A leucine near the end of a helix, flanked by tryptophan and valine, marks the site examined here on tRNA-specific adenosine deaminase from Pseudomonadota. The binder is a 64-residue minibinder. All structures and binding effects below are computed predictions, not experimental measurements.

Target sequence: MSSPADEHAMRIALDQAQNAWLVGEVPVGAVIMRAGQVIATGYNRPITEHDPTAHAEIVALRHAATLLGNYRLPECELYVTLEPCAMCAMALMHARFKRVVFGATDPKTGAAGSVVDLFGEPRLNHHTRLEGGVLAHECGQVLRDFFAERREQYRQRRAVPTPEPETVPGTEPVPDIPTGDVIEVDAILPPY

Starting design: STPAMFANLLQRLKNGDDWKVVYEEYFAVQILMYQSGADRDPAVRSLYQQIFEIFREARRRAAQ

This is the structural model for those sequences.
Amino acid sequence: MSSPADEHAMRIALDQAQNAWLVGEVPVGAVIMRAGQVIATGYNRPITEHDPTAHAEIVALRHAATLLGNYRLPECELYVTLEPCAMCAMALMHARFKRVVFGATDPKTGAAGSVVDLFGEPRLNHHTRLEGGVLAHECGQVLRDFFAERREQYRQRRAVPTPEPETVPGTEPVPDIPTGDVIEVDAILPPY
Amino acid sequence: STPAMFANLLQRLKNGDDWKVVYEEYFAVQILMYQSGADRDPAVRSLYQQIFEIFREARRRAAQ
């Protein structure tokens, strides 16, 4: 169940989601907390930065790691408005966060229980706790509002309005380039 | 103070200042809001939301 401290941190992440909206990005935001203090923030920016890895969690993680001088952040908690995809889930566990908290579920790409549950695999997740559902309605609503605005803008640019009330898709692009396939010359890389 | 900074940004937008310049300052003031704890104040939340809606509408109109 969410605490006031968790809801406060998720509201900061929602502010970051709004920042993404203002720069034309799908509104996902993140904040990294340590001992009740904001260490770093991030908002989704893959279009703006031409970087398919520039999700809110990754942006925040890179900022915090640089500021603290360490890629491992075991005393930090990360809050993100949308369930992490597989890329972010693995990055967050590699960073050894004490805790990861998300808002809304992502049925299309969520890797914290929706599509797969990478946090539930003990060979991948050493210590990171996972919680979801903090301010889930607000976190989902910002995404629904964003895509509703995009649909309305598309309708206004056409000569004849087209009513298309559709389900809002997941916010983060899924990589369309296979990883680990025929370019597996890296499979000769070191054992463990 | 953080409330005064946001109120100033809102007044600049109402006076017709270029929203593209103002919103860069808006991002900077957010950090101060979190550091001071002012983001917990309902009056600050209200100013923040008013500024966001002005930026959203301005960006929407510019995309036409």

Each candidate adds one mutation to the best design so far and is compared with it.

## Candidate 1: Y34K

The binder with Y34K is predicted to be comparable to the starting design. In helix 2, tyrosine rests against target I12 and D15 and hydrogen-bonds to D15 and Q16. Lysine instead bonds to target T41, which may offset the loss. The mutation is not kept.

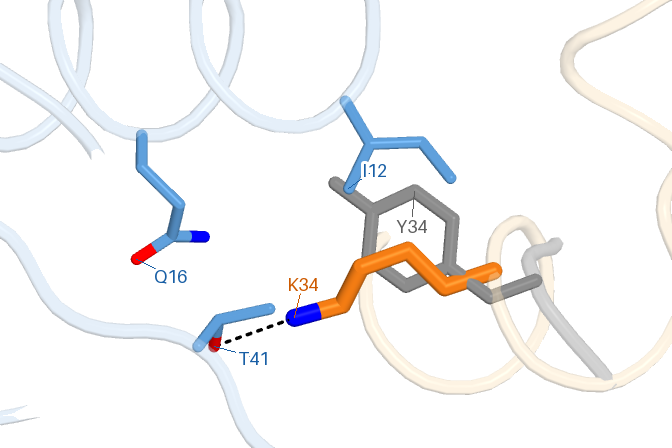
Y34K near target I12, Q16 and T41 (blue), with the old side chain gray, the new one orange and the old binder overlaid on the new pose. Throughout, dashed lines are the polar contacts of just the one model drawn; the discussion ignores those that don't recur across predictions.

## Candidate 2: R40Q

R40Q is modelled as a probable impairment. This loop arginine both touches target H8 and hydrogen-bonds to it. The shorter glutamine keeps the contact without the bond, suggesting that the bond helps secure the loop.

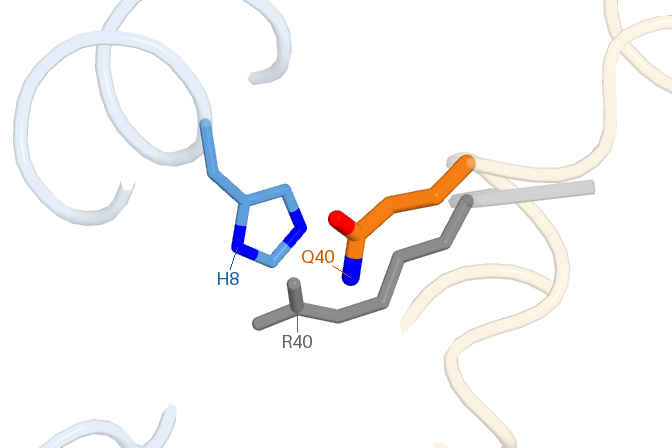
R40Q beside target H8.

## Candidate 3: Y34D

With Y34D, the binder's predicted hold on the target loosens. Aspartate still touches target I12 but lacks the tyrosine's hydrogen bonds and places a negative charge near target D15. Because lysine gives up the same bonds without penalty, repulsion is the likelier cause.

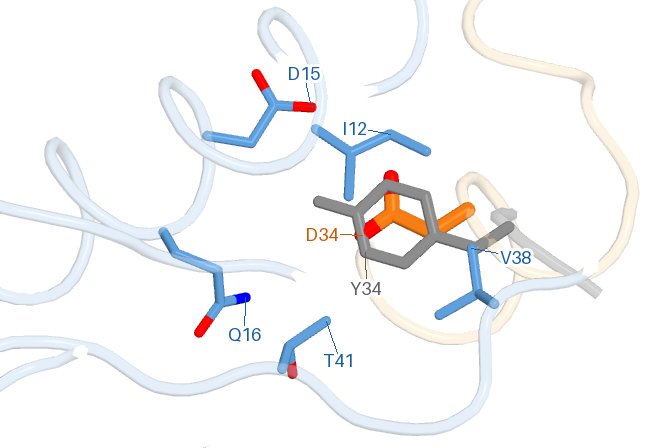
Y34D among target I12, D15, Q16, V38 and T41.

## Candidate 4: A63Q

Should A63Q be made, recognition of the target is expected to continue essentially unaltered. At the end of helix 3, glutamine preserves the alanine's backbone hydrogen bond to target R157 and adds a bond to Q153. This peripheral addition appears to be worth little, and alanine stays.

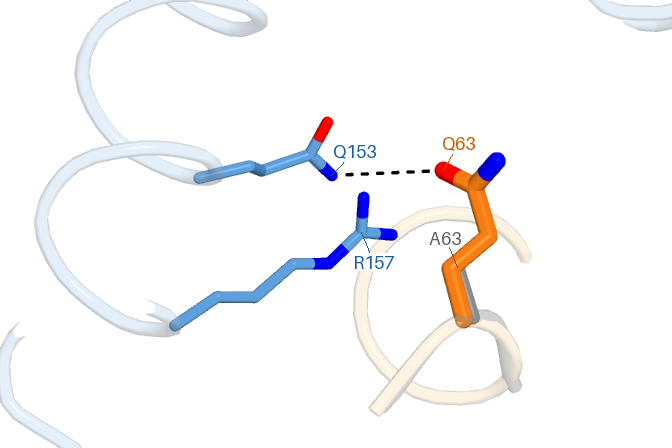
A63Q with target Q153 and R157.

## Candidate 5: F52S

F52S gives a weaker predicted binder than the best design so far. The helix 3 phenylalanine lies against target Q18, W21 and L22, whereas serine only grazes L22. Lost nonpolar burial probably explains the decline. The salt bridge to target E149 also passes from binder R56 to R60.

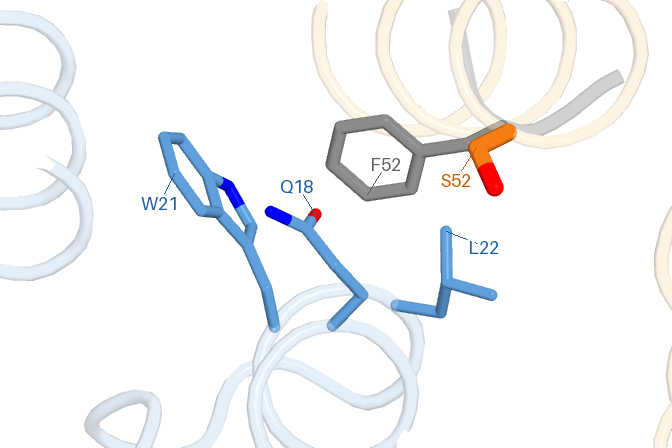
F52S facing target Q18, W21 and L22.

## Candidate 6: F52N

F52N is computed to be a likely setback. Asparagine is larger than serine, yet it too scarcely reaches target L22, and binder R56 again loses its salt bridge. Both results suggest that a small polar group cannot replace the ring.

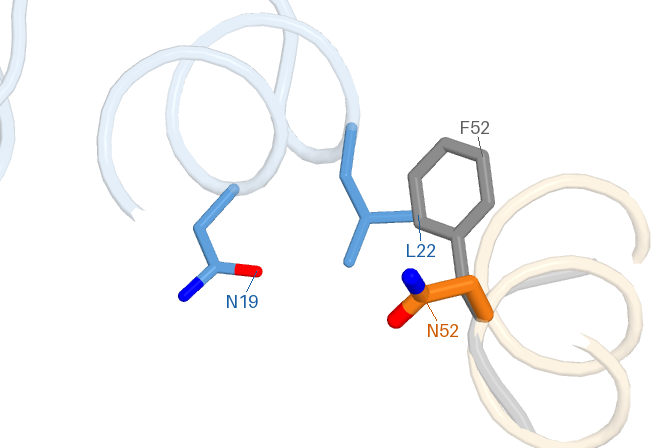
F52N near target N19 and L22, with the old binder overlaid on the new pose.

## Candidate 7: F55L

With F55L, the modelled hold on the target tightens. Both side chains contact target L22 from helix 3, but with leucine present, binder F27 also reaches that residue. The smaller side chain may let its neighbours settle more closely around it. F55L is carried forward.

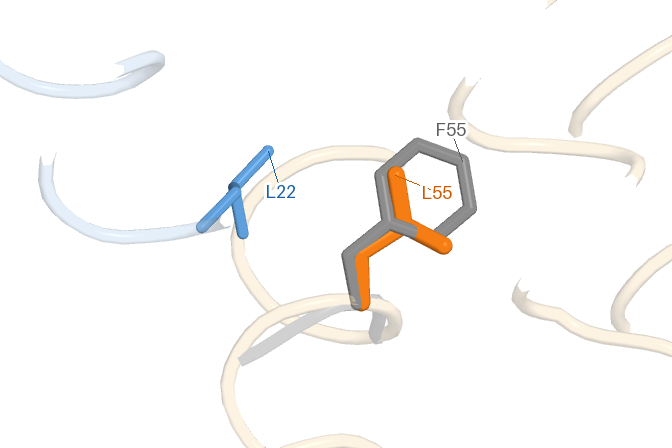
F55L against target L22.

## Candidate 8: Y26Q

If Y26Q is introduced, recognition is predicted to deteriorate. The helix 2 tyrosine sits against target L22, while glutamine merely brushes N19 and L22. Binder F27 also loses contact with target L22 and V23, so the tyrosine seems to support the surrounding hydrophobic cluster.

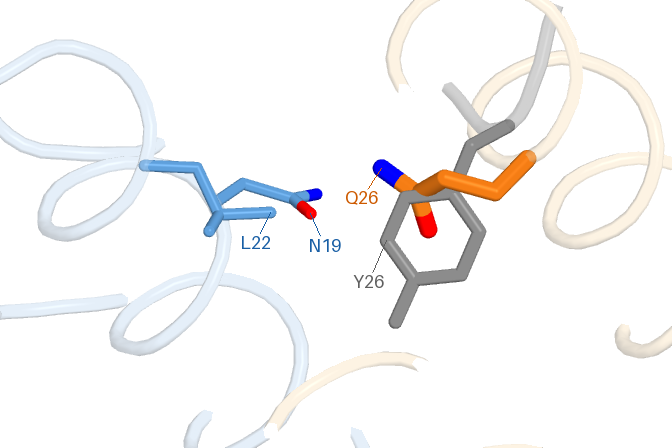
Y26Q beside target N19 and L22.

## Candidate 9: D39I

The binder with D39I is expected to be weaker than the best design so far. The loop aspartate hydrogen-bonds to target H8, which the isoleucine side chain cannot do; it only skims H8 and D15. Packing is both gained and lost elsewhere, so the missing bond may be only part of the cause.

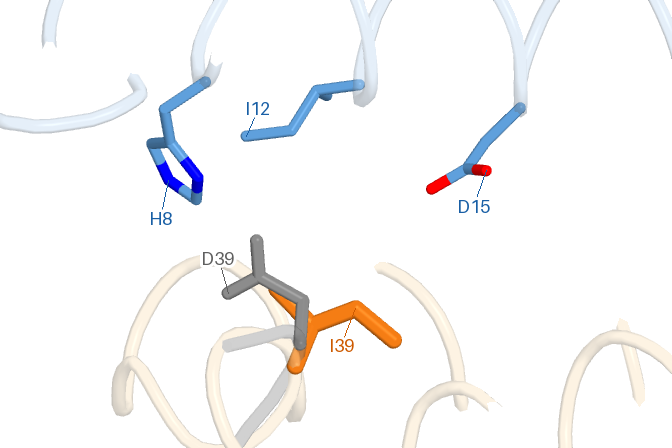
D39I near target H8, I12 and D15.

## Candidate 10: A63S

A63S is predicted to make little difference. Serine hydrogen-bonds to target Q153, while the alanine's backbone bond to target R157 disappears. As with glutamine, the exact bonding at this terminus seems unimportant, and alanine is retained.

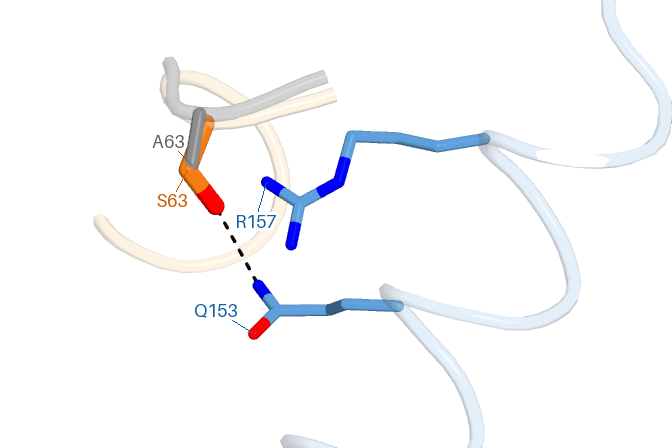
A63S with target Q153 and R157.

## Candidate 11: R60E

With R60E, the computed grip on the target loosens. The helix 3 arginine lies against target E149. Glutamate keeps that contact but brings like charges together, and their repulsion probably accounts for the result.

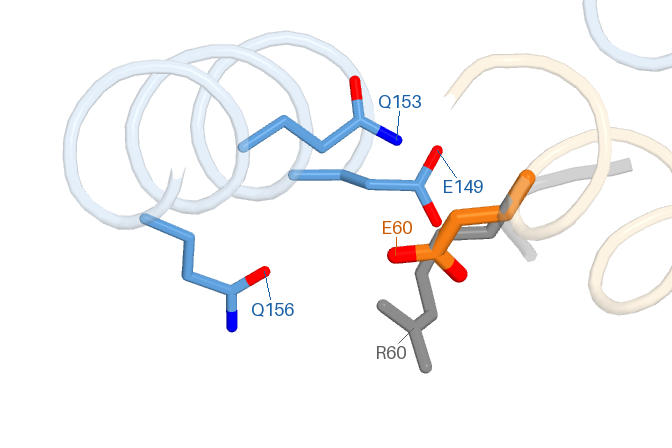
R60E near target E149, Q153 and Q156.

## Candidate 12: L55P

Should L55P be made, recognition is expected to deteriorate sharply. Proline touches target L22 as leucine does, but it lacks a backbone amide hydrogen and probably distorts helix 3. Despite some new packing elsewhere, binder Y26 parts from target L22, binder R45 from target R11, and binder Q49 loses its hydrogen bond to target Q18.

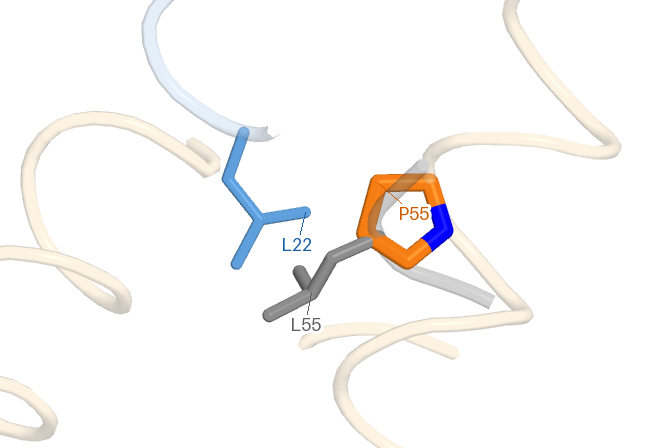
L55P against target L22.

## Candidate 13: R59N

R59N yields a weaker modelled binder than the best design so far. From helix 3, both residues hydrogen-bond to the backbone of target L22, but only arginine also lies along L22 and V23. Its value therefore seems to come from the packing of its long side chain.

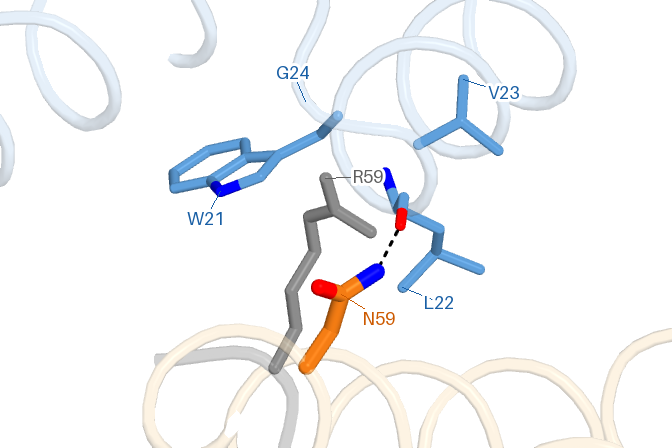
R59N beside target W21, L22, V23 and G24.

## Candidate 14: Y48M

Y48M is predicted to be a large improvement. The helix 3 tyrosine presses on target D15 and hydrogen-bonds to its backbone, whereas methionine hardly meets it. Binder Y23 gains contact with target V23 and binder F27 with target Y43, while binder Q49 loses its bond to target Q18. The local contacts do not explain the gain; removing the rigid ring may let helix 2 seat better. Y48M is carried forward with F55L.

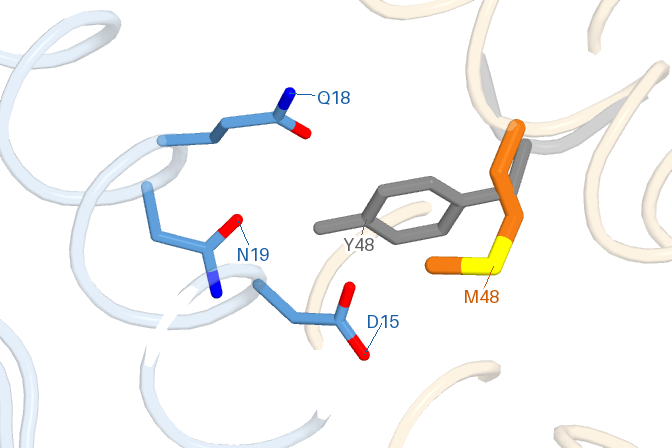
Y48M near target D15, Q18 and N19.

## Candidate 15: R61S

With R61S, the predicted hold is about unchanged. Neither residue makes a lasting contact with the target from this helix 3 position, which is consistent with a neutral result. Arginine stays.

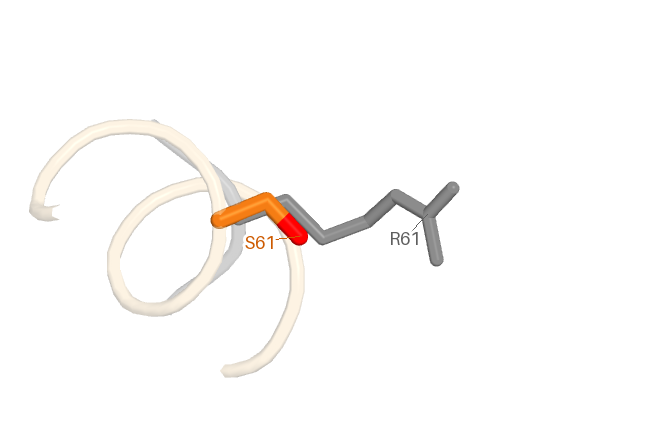
R61S, with no target residue close enough to be drawn.

## Candidate 16: Y23R

If Y23R is introduced, recognition is expected to improve. The helix 2 tyrosine touches target V23 alone. Arginine covers both L22 and V23 and hydrogen-bonds to the L22 backbone, while binder Y34 gains contact with target T41. A long stem with a donor tip plausibly suits a helix end, where nonpolar side chains adjoin free carbonyls. Y23R is carried forward.

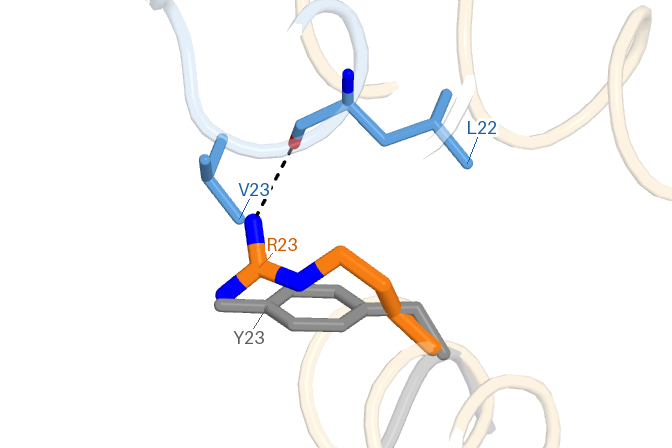
Y23R beside target L22 and V23.

## Candidate 17: Y34I

The binder with Y34I is computed to be comparable to the best design so far. Tyrosine now spans target I12, D15, V38 and T41 and hydrogen-bonds to D15; isoleucine retains only V38. Binder M48 gains contact with target D15, but binder F27 parts from target Y43 and binder Q30 loses its bond to target Q16. The contacts do not explain this tolerance, and tyrosine stays.

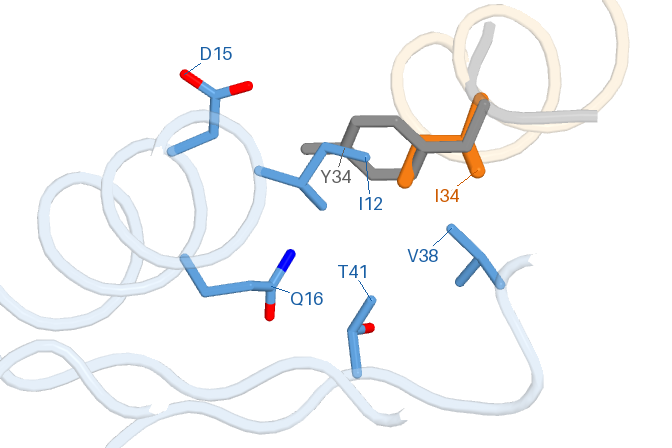
Y34I among target I12, D15, Q16, V38 and T41.

## Candidate 18: Y34W

Y34W is modelled as probably neutral. Tryptophan keeps the tyrosine's contacts with target I12, D15 and T41, including the bond to D15, and trades V38 for Q16. Binder Q30 loses its bond to target Q16. The two rings appear to do similar work, and the mutation is not kept.

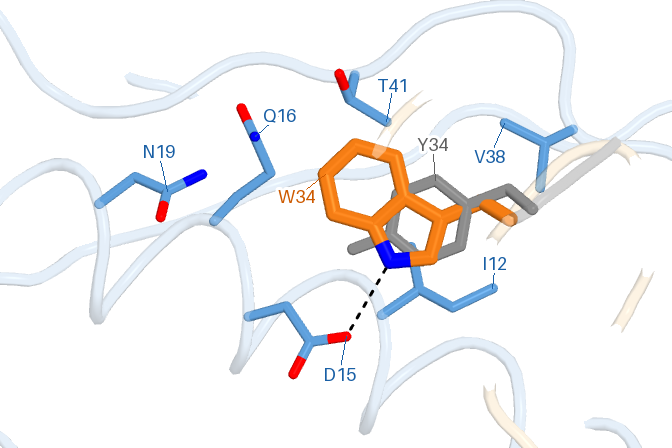
Y34W among target I12, D15, Q16, N19, V38 and T41.

## Final design

The best design overall combines Y23R, Y48M and F55L. It is predicted to bind far better than the starting design, and its interface is modelled with confidence.

Final sequence: STPAMFANLLQRLKNGDDWKVVREEYFAVQILMYQSGADRDPAVRSLMQQIFEILREARRRAAQ

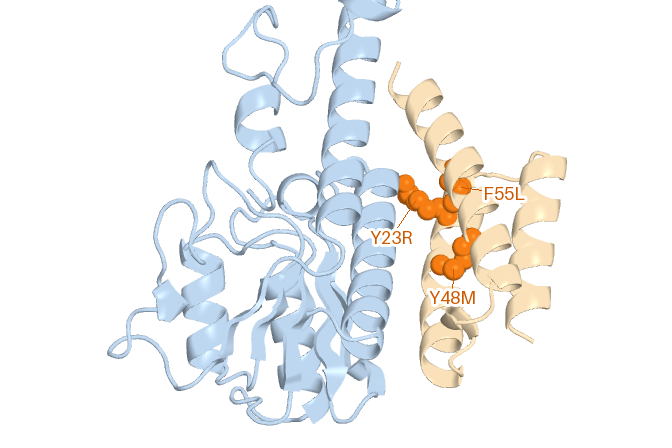
The final complex, with the target pale blue, the binder pale orange and the side chains from Y23R, Y48M and F55L as orange spheres.

## What the target wants

The predictions favor a binder that encloses target L22 and its neighbours W21 and V23. Binder Y26, F27 and F52 supply aromatic surfaces, leucine suits position 55 better than phenylalanine, and long arginines at 23 and 59 cover the end of the target helix. At binder position 48, methionine is strongly preferred to tyrosine despite making less contact.

Around this core, the predictions favor hydrogen bonds from binder D39 and R40 to target H8. Binder Q30 bonds to target Q16 and N19, and binder R45 pairs with target D15, although these positions, like binder F27, are not varied. Binder positions 61 and 63 tolerate the substitutions tried, and 34 accepts tyrosine, lysine, isoleucine or tryptophan.

The predictions disfavor acidic residues at binder positions 34 and 60, opposite target D15 and E149, as well as smaller polar side chains at 26, 52 and 59, loss of the loop's hydrogen bonds and, above all, proline at 55 within helix 3.